# Apoptosis inhibitor 5 nanobody: edit-by-edit design notes

Target, apoptosis inhibitor 5 (possibly one domain of it): MPTVEELYRNYGILADATEQVGQHKDAYQVILDGVKGGTKEKRLAAQFIPKFFKHFPELADSAINAQLDLCEDEDVSVSL

Starting nanobody (VHH, residues numbered sequentially along the chain): EVQLVESGGGLVQAGGSLRLSCVASGIGLNAEFLAWYRQPPGNERDWVATIDDDDTYYADSVKGRFTVSRDNAKNTLYLQMNSLEPEDTATYYCWDVFGSIWGQGTLVTVSS

Here is the predicted structure of the unmutated complex.
Amino acid sequence: MPTVEELYRNYGILADATEQVGQHKDAYQVILDGVKGGTKEKRLAAQFIPKFFKHFPELADSAINAQLDLCEDEDVSVSL
Amino acid sequence: EVQLVESGGGLVQAGGSLRLSCVASGIGLNAEFLAWYRQPPGNERDWVATIDDDDTYYADSVKGRFTVSRDNAKNTLYLQMNSLEPEDTATYYCWDVFGSIWGQGTLVTVSS
Repeated sequence: MPTVEELYRNYGILADATEQVGQHKDAYQVILDGVKGGTKEKRLAAQFIPKFFKHFPELADSAINAQLDLCEDEDVSVSL
Repeated sequence: EVQLVESGGGLVQAGGSLRLSCVASGIGLNAEFLAWYRQPPGNERDWVATIDDDDTYYADSVKGRFTVSRDNAKNTLYLQMNSLEPEDTATYYCWDVFGSIWGQGTLVTVSS
């Protein structure tokens, strides 16, 4: 499971990649895995997943399911 | 309209200290997610530290040496850097996660 540190690190990779965001599928997968973490990780995942969604069509179903799981999560709904 | 302006960078000897500032203008700071990143010369931008309300998080390479803090009255995020090493040489950026904005950066050069 990714930690808060790992989520910020991988999000930074995506944020810095500019035209090459799509080359960093492993970084986006770490962000998706944040939905399995604790309260802080889930809140970060909820904010990070949509930011780069359009760059990863091959992960679209996984990202949608992760976001739906977060919408049902009591901890995340409070932070939204 | 939101802008982030970093300052406090400069040349410092190894073992020295610097305090970086990031002033937000236009709209107040987003209390949930403010972060420091750095870009060493010839390398990619890398995460350094985050403050999330009262919780702080640090990259392993800076734990125990850097401290992130915030002054809401001044809309300012701080990074206190102690025990600086030449590998800390980089342009330091602050970032507001909600606004997806970067500042212009402030250069820190640590000489041996």

The structures and binding effects described here were all computed, and none was measured.

## 1. Trial 1: Y57W, A59N, V97Y, S100A

Trial 1 started from the starting design, the first baseline, and made Y57W and A59N in CDR2 with V97Y and S100A in CDR3. Together, these edits were expected to reduce affinity, so the baseline stayed as it was. Y57W enlarged an aromatic ring, A59N and V97Y brought in polar groups, and S100A removed a hydroxyl. Neither the baseline nor the edited design had a binding pose reliable enough to assign contacts, so the drop cannot be traced to any one residue.

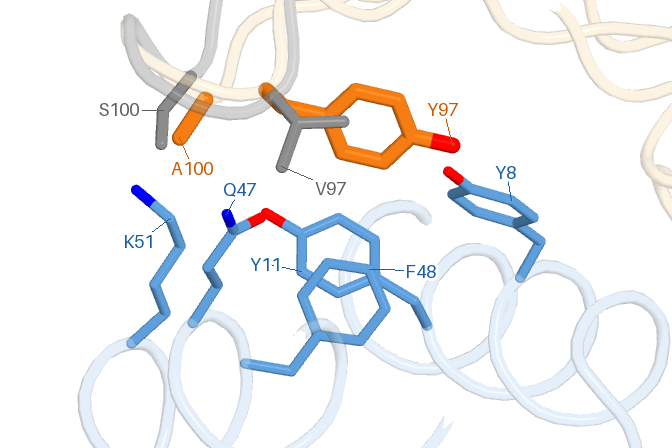
Close-up of V97Y and S100A near target residues Y8, Y11, Q47, F48 and K51, with old side chains in gray, new ones in orange and the target's residues in blue. In every panel, a dashed line is a polar contact in that particular model; the description keeps to bonds found in a majority of the models.

## 2. Trial 2: F33Y, T50H, D52H, D55K

This trial combined F33Y in CDR1 with T50H, D52H and D55K in CDR2. The set was expected to reduce affinity, and none of it was kept. F33Y added a hydroxyl to an aromatic ring. The CDR2 edits changed the loop's charge more drastically, since D52H removed one acid and D55K replaced another with a base. With the pose still unsettled before and after, it remained open whether the lost negative charge or something else was to blame.

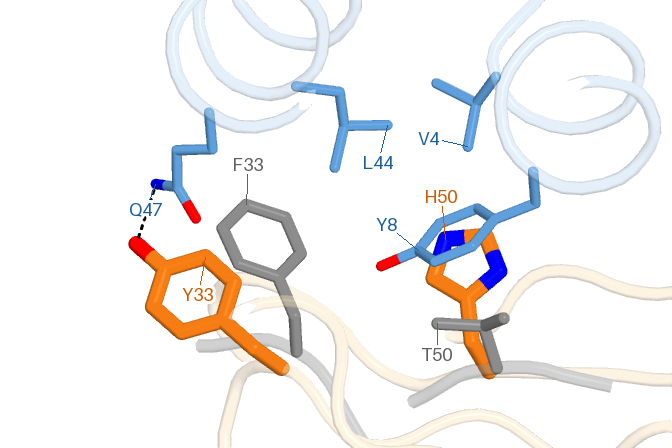
Close-up of F33Y and T50H near target residues V4, Y8, L44 and Q47.

## 3. Trial 3: E32N, T50V, D52Q, W95V

Here the edits were E32N in CDR1, T50V and D52Q in CDR2, and W95V in CDR3. Affinity was expected to fall, and the baseline did not change. E32N and D52Q each swapped an acid for a neutral amide, T50V exchanged a hydroxyl for a methyl group, and W95V cut a large aromatic side chain down to a small aliphatic one. No dependable contacts were available for either design, so these losses of charge and bulk could not be weighed separately.

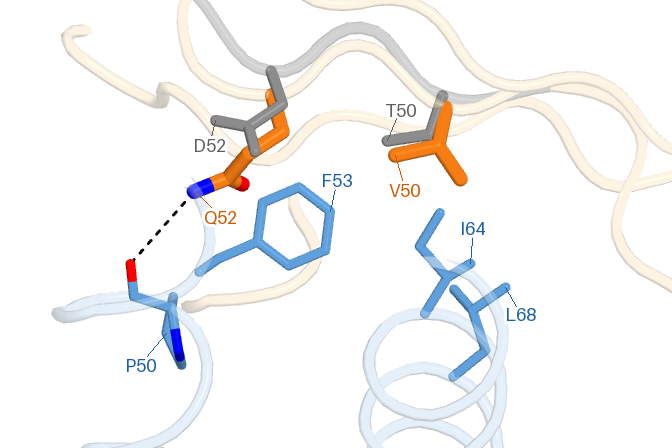
Close-up of D52Q and T50V near target residues P50, F53, I64 and L68, with the old binder laid onto the new pose.

## 4. Trial 4: D55P, Y58F, V97A, S100N

D55P and Y58F in CDR2 were joined by V97A and S100N in CDR3. This mixture, too, was expected to reduce affinity and was not carried forward. D55P removed a charge and put a rigid residue into the loop, Y58F dropped a hydroxyl, V97A trimmed a nonpolar side chain, and S100N lengthened a polar one. The predicted placement on the target was too uncertain to show which of these mattered.

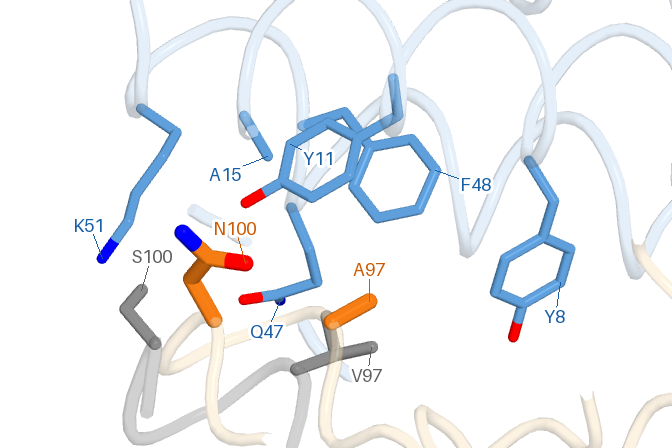
Close-up of V97A and S100N near target residues Y8, Y11, A15, Q47, F48 and K51.

## 5. Trial 5: E32S, Y57F, V97I, F98I

The edits were E32S in CDR1, Y57F in CDR2, and V97I and F98I in CDR3. As a group they were expected to leave affinity about where it was, and the baseline was retained. Three of them were conservative in polarity or shape: Y57F kept the ring, V97I kept a branched aliphatic side chain, and F98I stayed nonpolar. E32S was the larger change, replacing an acid with a small neutral residue. The contacts could not be read with any confidence, so individual gains and losses may have cancelled unseen.

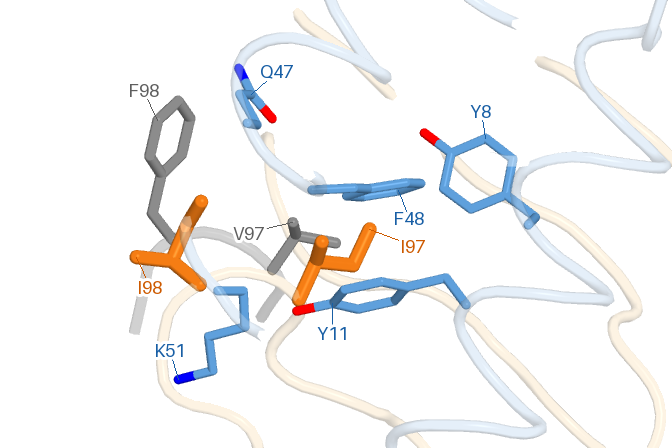
Close-up of V97I and F98I near target residues Y8, Y11, Q47, F48 and K51.

## 6. Trial 6: D52A, Y58F, V97M, S100K

This trial paired D52A and Y58F in CDR2 with V97M and S100K in CDR3. The combination was expected to reduce affinity, leaving the baseline in place. D52A removed a negative charge and S100K added a positive one, while V97M replaced a compact branched side chain with a longer, more flexible one. Without a trustworthy pose, the result said only that the four edits did not work as a set.

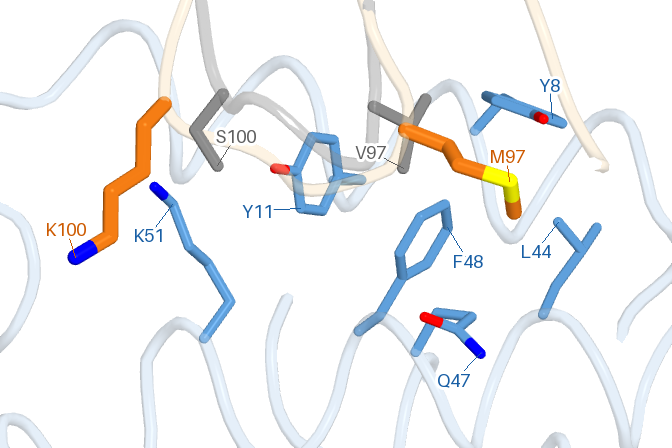
Close-up of V97M and S100K near target residues Y8, Y11, L44, Q47, F48 and K51.

## 7. Trial 7: E32L, F33Q, D55Y, V97M

CDR1 received E32L and F33Q, CDR2 received D55Y, and CDR3 received V97M. Predicted affinity went down, and all four edits were dropped. E32L and D55Y replaced acids with a nonpolar and an aromatic residue, whereas F33Q went the other way, from an aromatic ring to a polar amide. The computed contacts remained too unclear to explain the loss or assign it to one position.

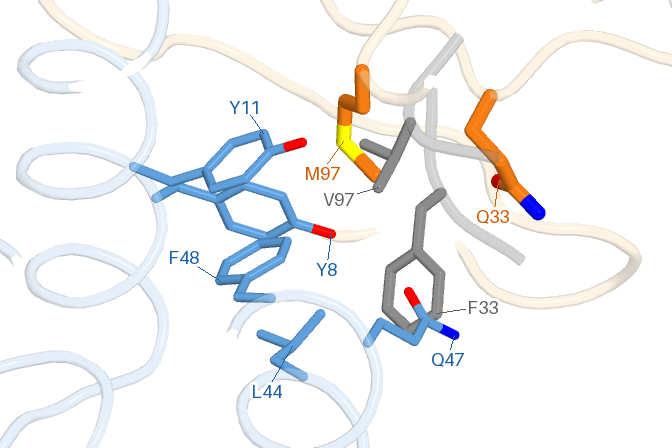
Close-up of V97M and F33Q near target residues Y8, Y11, L44, Q47 and F48.

## 8. Trial 8: F98V

A single edit, F98V in CDR3, was expected to make almost no difference to affinity, and the baseline kept F98. The edit replaced an aromatic ring with a much smaller aliphatic side chain. At least in this context, the ring itself seemed to contribute little, although the uncertain pose did not show what either side chain touched.

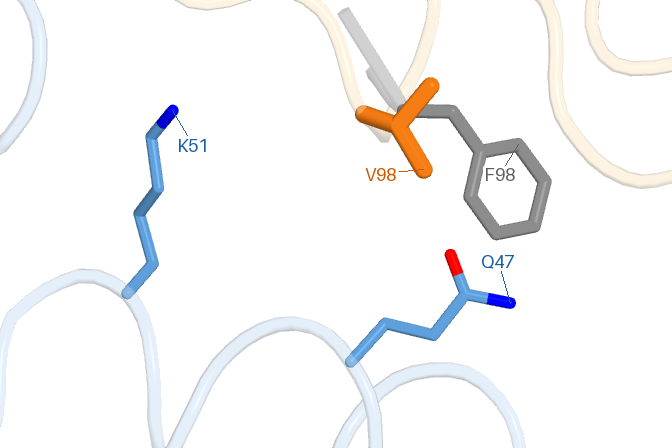
Close-up of F98V near target residues Q47 and K51.

## 9. Trial 9: F33Q

F33Q in CDR1, made alone, was expected to enhance affinity greatly, and it became part of the baseline. The pose now became clear enough to read: Q33 hydrogen-bonded to Y8 and Q47 on the target. The contacts of the old F33 were never reliably resolved. A likely reason for the gain is that glutamine's amide can hydrogen-bond with these polar partners, which a phenylalanine side chain cannot do. The same edit had been part of the losing set in trial 7, which suggests that its companions there, singly or together, carried the cost.

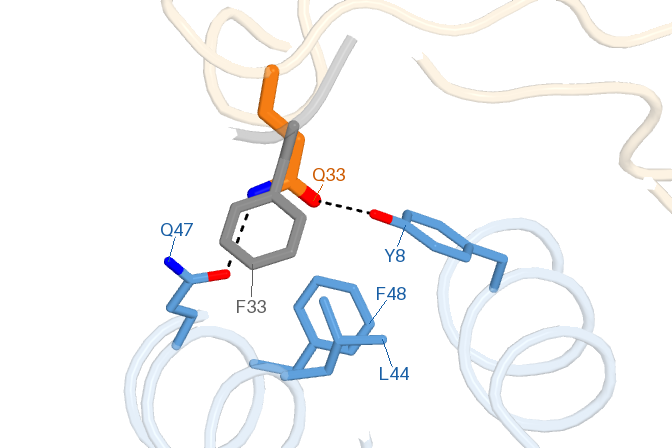
Close-up of F33Q near target residues Y8, L44, Q47 and F48.

## 10. Trial 10: A31S, Y57F, W95I, F98D

Working from the Q33 baseline, this trial made A31S in CDR1, Y57F in CDR2, and W95I and F98D in CDR3. The set was expected to enhance affinity by a large margin, and all four edits were carried forward.

Position 31 stayed clear of the target. F57 lay against target V4 and K40, just as Y57 had. W95 had rested on target Y11 and A15, while I95 kept only Y11. F98 had sat against target Q47; D98 gave that up but kept its backbone hydrogen bond to K51. Elsewhere, binder Y37 now lay against target Y8, S100 hydrogen-bonded to Y11, and the W102 side chain bonded to the backbone of A15. Aspartate's negative charge may suit the surroundings of the basic K51, but the edits were not separated, so none can claim the gain.

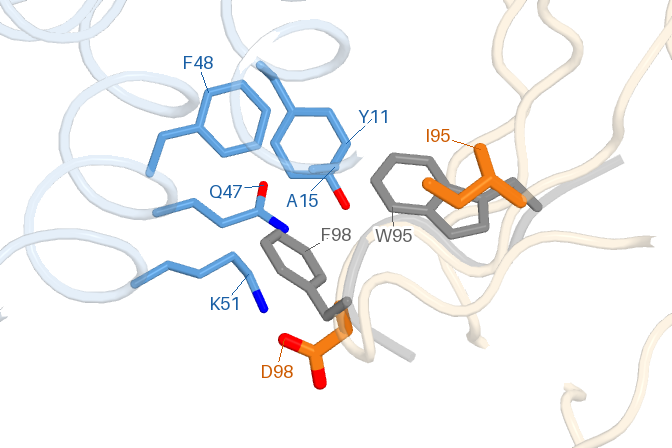
Close-up of F98D and W95I near target residues Y11, A15, Q47, F48 and K51.

## 11. Trial 11: G99A

The lone edit G99A, in CDR3, was expected to have little effect on affinity, and G99 stayed in the baseline. Glycine only grazed target K51, and alanine did the same. Adding one methyl group at the edge of the contact area probably changed too little to matter.

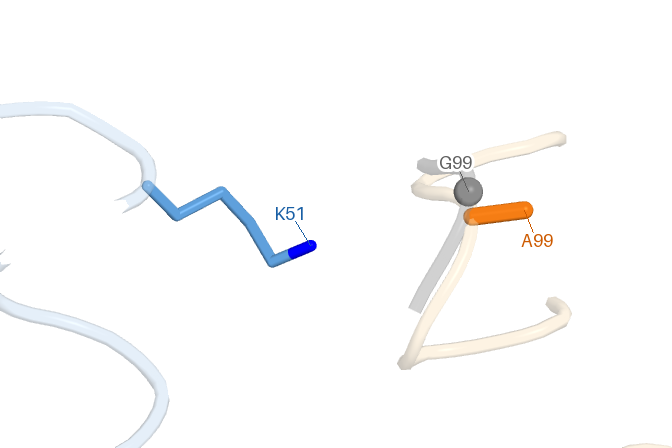
Close-up of G99A near target residue K51.

## 12. Trial 12: T50V, F57L, A59Y, I95S

Three edits fell in CDR2, T50V, F57L and A59Y, and one in CDR3, I95S. Together they were expected to reduce affinity severely, so the baseline was unchanged.

V50 still lay against target Y8, as T50 had. L57 left V4 and K40 and moved onto Y8, while Y59 lost the slight touch that A59 had made with E5. S95 no longer reached Y11, where I95 had rested. The whole pose shifted, and the backbone hydrogen bonds from D60 to E5 and from V97 to Y11 disappeared, although V97 now met Y8. Serine is probably too small and polar to replace isoleucine against an aromatic ring, but that was only one of several disturbances.

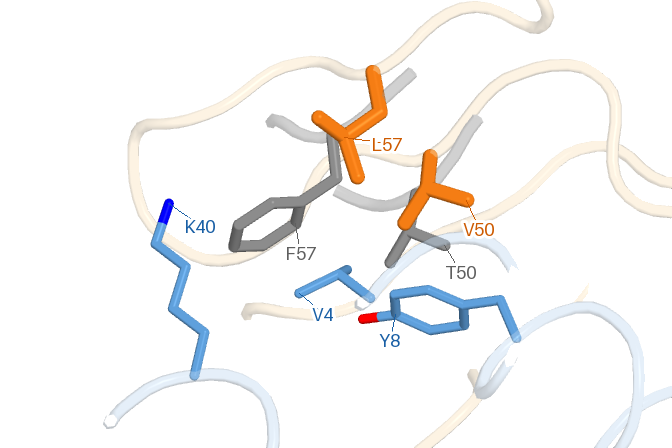
Close-up of F57L and T50V near target residues V4, Y8 and K40.

## 13. Trial 13: G28S

G28S, a single CDR1 edit, was expected to leave affinity essentially unchanged, and the baseline kept G28. Neither the glycine nor the serine made a lasting contact with the target. The added hydroxyl therefore had no evident partner there, which fits the flat result.

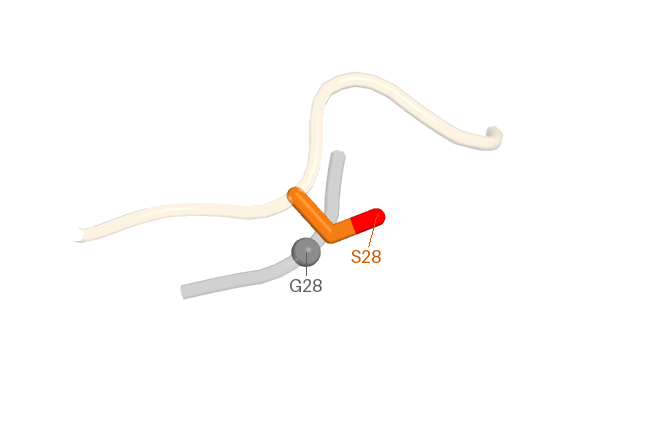
Close-up of G28S, with no target residue near enough to be drawn.

## 14. Trial 14: D54G

With D54G in CDR2 as the only edit, no real shift in affinity was expected, and D54 remained in the baseline. The edit removed a negative charge and the whole side chain. Since neither residue reached the target, D54 was probably not contributing a direct interaction.

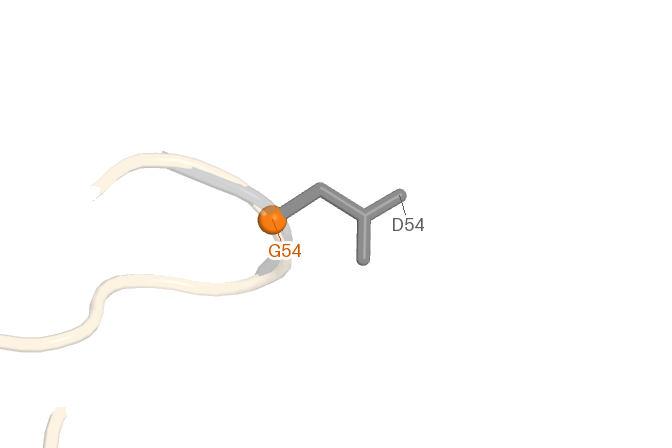
Close-up of D54G, with no target residue near enough to be drawn.

## 15. Trial 15: S31L, F57Y, I95W, D98P

This trial made S31L in CDR1, F57Y in CDR2, and I95W and D98P in CDR3. The mixture was expected to reduce affinity sharply, and the baseline was kept.

Position 31 again stayed away from the target. Y57 held V4 and added E5 and Y8, but lost K40. W95 rested on A15 rather than Y11. P98 kept the backbone hydrogen bond to K51. New contacts formed too: D52 hydrogen-bonded to Y8, D55 formed a salt bridge with K40, and V97 lay against Y8. Against these, Y37 left Y8, D60 lost its backbone bond to E5, and S100 lost its hydrogen bond to Y11. One plausible factor is that proline offers no negative charge to K51, though the other edits may have mattered as much.

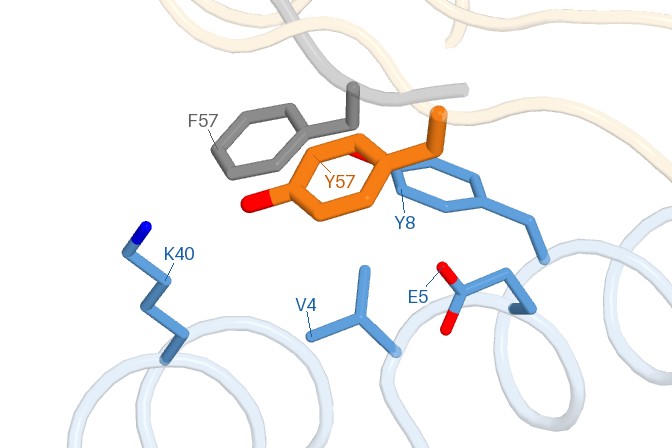
Close-up of F57Y near target residues V4, E5, Y8 and K40.

## 16. Trial 16: Y58H, A59Y, V97Q, G99Q

Y58H and A59Y in CDR2 were combined with V97Q and G99Q in CDR3. Affinity was expected to drop heavily, and nothing was carried forward.

H58, like Y58, had no lasting contact. Y59 gained a good deal, lying against target E5 and R9 and hydrogen-bonding to R9. Q97 kept Y11, added Y8 and formed backbone hydrogen bonds to Y11 and K51, but it left F48. Q99 merely brushed K51, as G99 had, and Q33 lost its hydrogen bond to Y8. New contacts evidently did not guarantee a better prediction. Putting a polar glutamine where valine had met the aromatic F48 may have contributed to the loss.

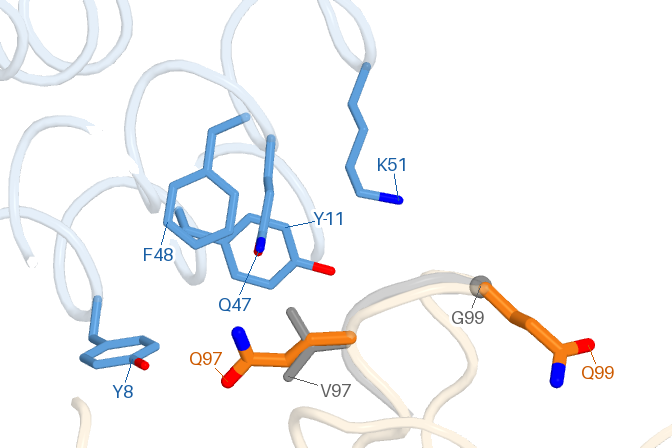
Close-up of V97Q and G99Q near target residues Y8, Y11, Q47, F48 and K51.

## 17. Trial 17: F57Y, Y58H, G99K, S100G

The CDR2 edits were F57Y and Y58H, and the CDR3 edits were G99K and S100G. Overall, they were expected to leave affinity nearly level, and the baseline stood.

Y57 kept F57's place against V4 and K40 and added a hydrogen bond to K40. Position 58 remained out of reach of the target. K99 lost the faint touch on K51, and G100 could only skim Y11 where S100 had hydrogen-bonded. D98 gained a hydrogen bond to Q47. The new polar contacts may have offset the lost ones.

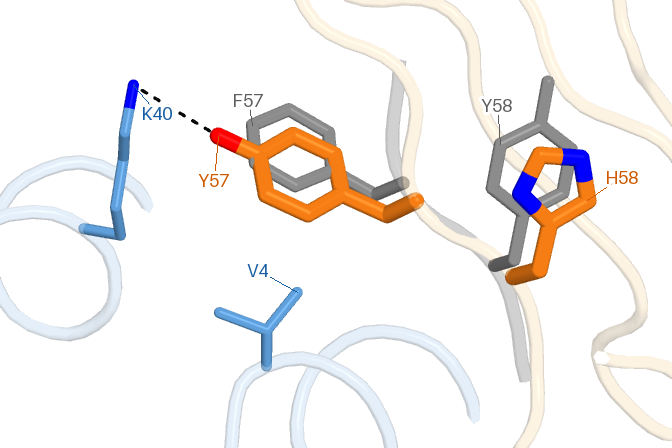
Close-up of F57Y and Y58H near target residues V4 and K40.

## 18. Trial 18: L29S, E32D, D54G, S100M

L29S and E32D changed CDR1, D54G changed CDR2, and S100M changed CDR3. The set was expected to enhance affinity, and all four edits entered the baseline.

Positions 29, 32 and 54 had no lasting target contact before or after. At position 100, serine's hydrogen bond to Y11 gave way to a methionine lying against Y11, K51 and F52. D98 also gained a salt bridge with K51. Methionine's longer, nonpolar side chain probably suits the aromatic surfaces of Y11 and F52. D54G had done nothing noticeable alone, but the other edits were not isolated, so S100M is only the likeliest contributor.

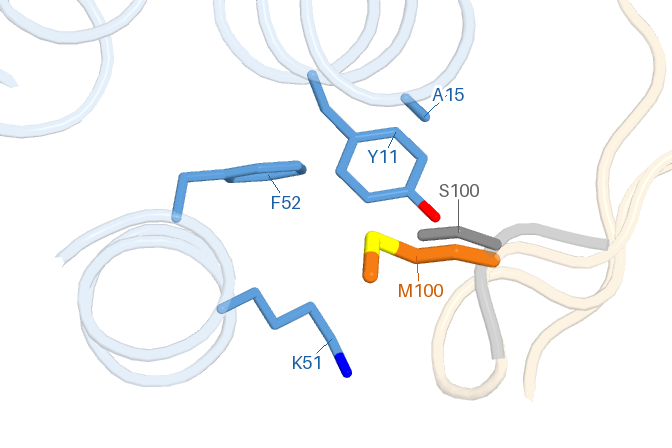
Close-up of S100M near target residues Y11, A15, K51 and F52.

## 19. Trial 19: D52L, F57N, I95T, D98E

This trial made D52L and F57N in CDR2, and I95T and D98E in CDR3. The combination was expected to reduce affinity, and the baseline was not altered.

L52 lost the light touch that D52 had on target Y8. N57 still met V4, but replaced F57's packing against K40 with a hydrogen bond. T95 no longer reached Y11. E98 preserved both the backbone hydrogen bond and the salt bridge to K51, and added a hydrogen bond to Q47. R45 also lost its packing against D16. The smaller, more polar threonine probably could not fill isoleucine's place beside Y11, an effect also seen with serine in trial 12.

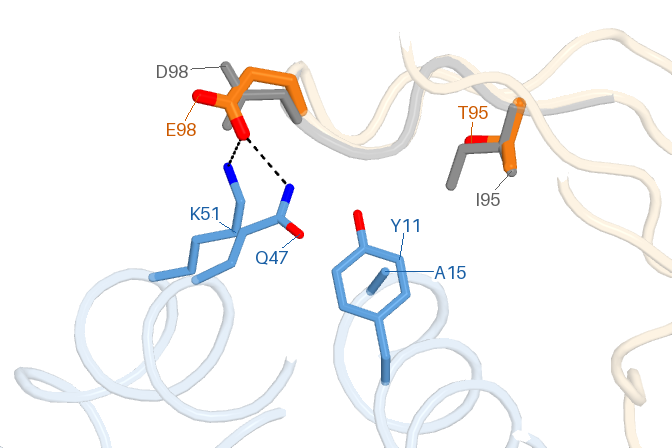
Close-up of D98E and I95T near target residues Y11, A15, Q47 and K51.

## Final design

The best design overall was the one from trial 18. It carries L29S, A31S, E32D, F33Q, D54G, Y57F, W95I, F98D and S100M, and it was expected to bind far more strongly than the starting design.

Final nanobody: EVQLVESGGGLVQAGGSLRLSCVASGIGSNSDQLAWYRQPPGNERDWVATIDDGDTFYADSVKGRFTVSRDNAKNTLYLQMNSLEPEDTATYYCIDVDGMIWGQGTLVTVSS

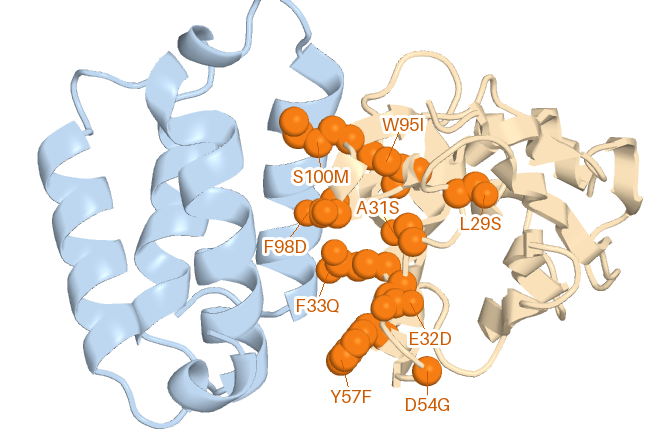
The whole final complex, with the target in pale blue, the binder in pale orange and the side chains that differ from the start as orange spheres.

## What this target wants from a binder

The predictions favor a polar amide at position 33, where Q33 hydrogen-bonds to target Y8 and Q47. This is the clearest lesson, because F33Q was tested alone. At position 57 they favor an aromatic ring against V4 and K40. Phenylalanine and tyrosine both filled that role, while leucine and asparagine appeared only in losing mixtures.

In CDR3, the favored pattern is mostly nonpolar, with one acid. I95 rests on Y11, and both serine and threonine lost that contact. V97 lies against Y11 and F48 and adds a backbone hydrogen bond to Y11; no replacement there improved a design, though none was tested alone. D98 pairs with K51. Glutamate kept that salt bridge, but in a losing set. M100 covers Y11, K51 and F52, and is favored with some doubt because it arrived alongside other edits.

The framework, never edited here, contributes charge pairs from R45 to D16 and from D46 to R9. Y37 and W47 sit against Y8, and W102 meets A15 and D16.

The predictions advise against small polar residues at position 95 and, more tentatively, tyrosine at position 59, which appeared in two strongly losing mixtures. D60 bonds to E5 through its backbone, but its negative charge sits close to E5's own, a possible weakness that was not tested. Positions 28, 54 and 99 tolerated their single edits with little change, so they offer room for variation more than obvious leverage.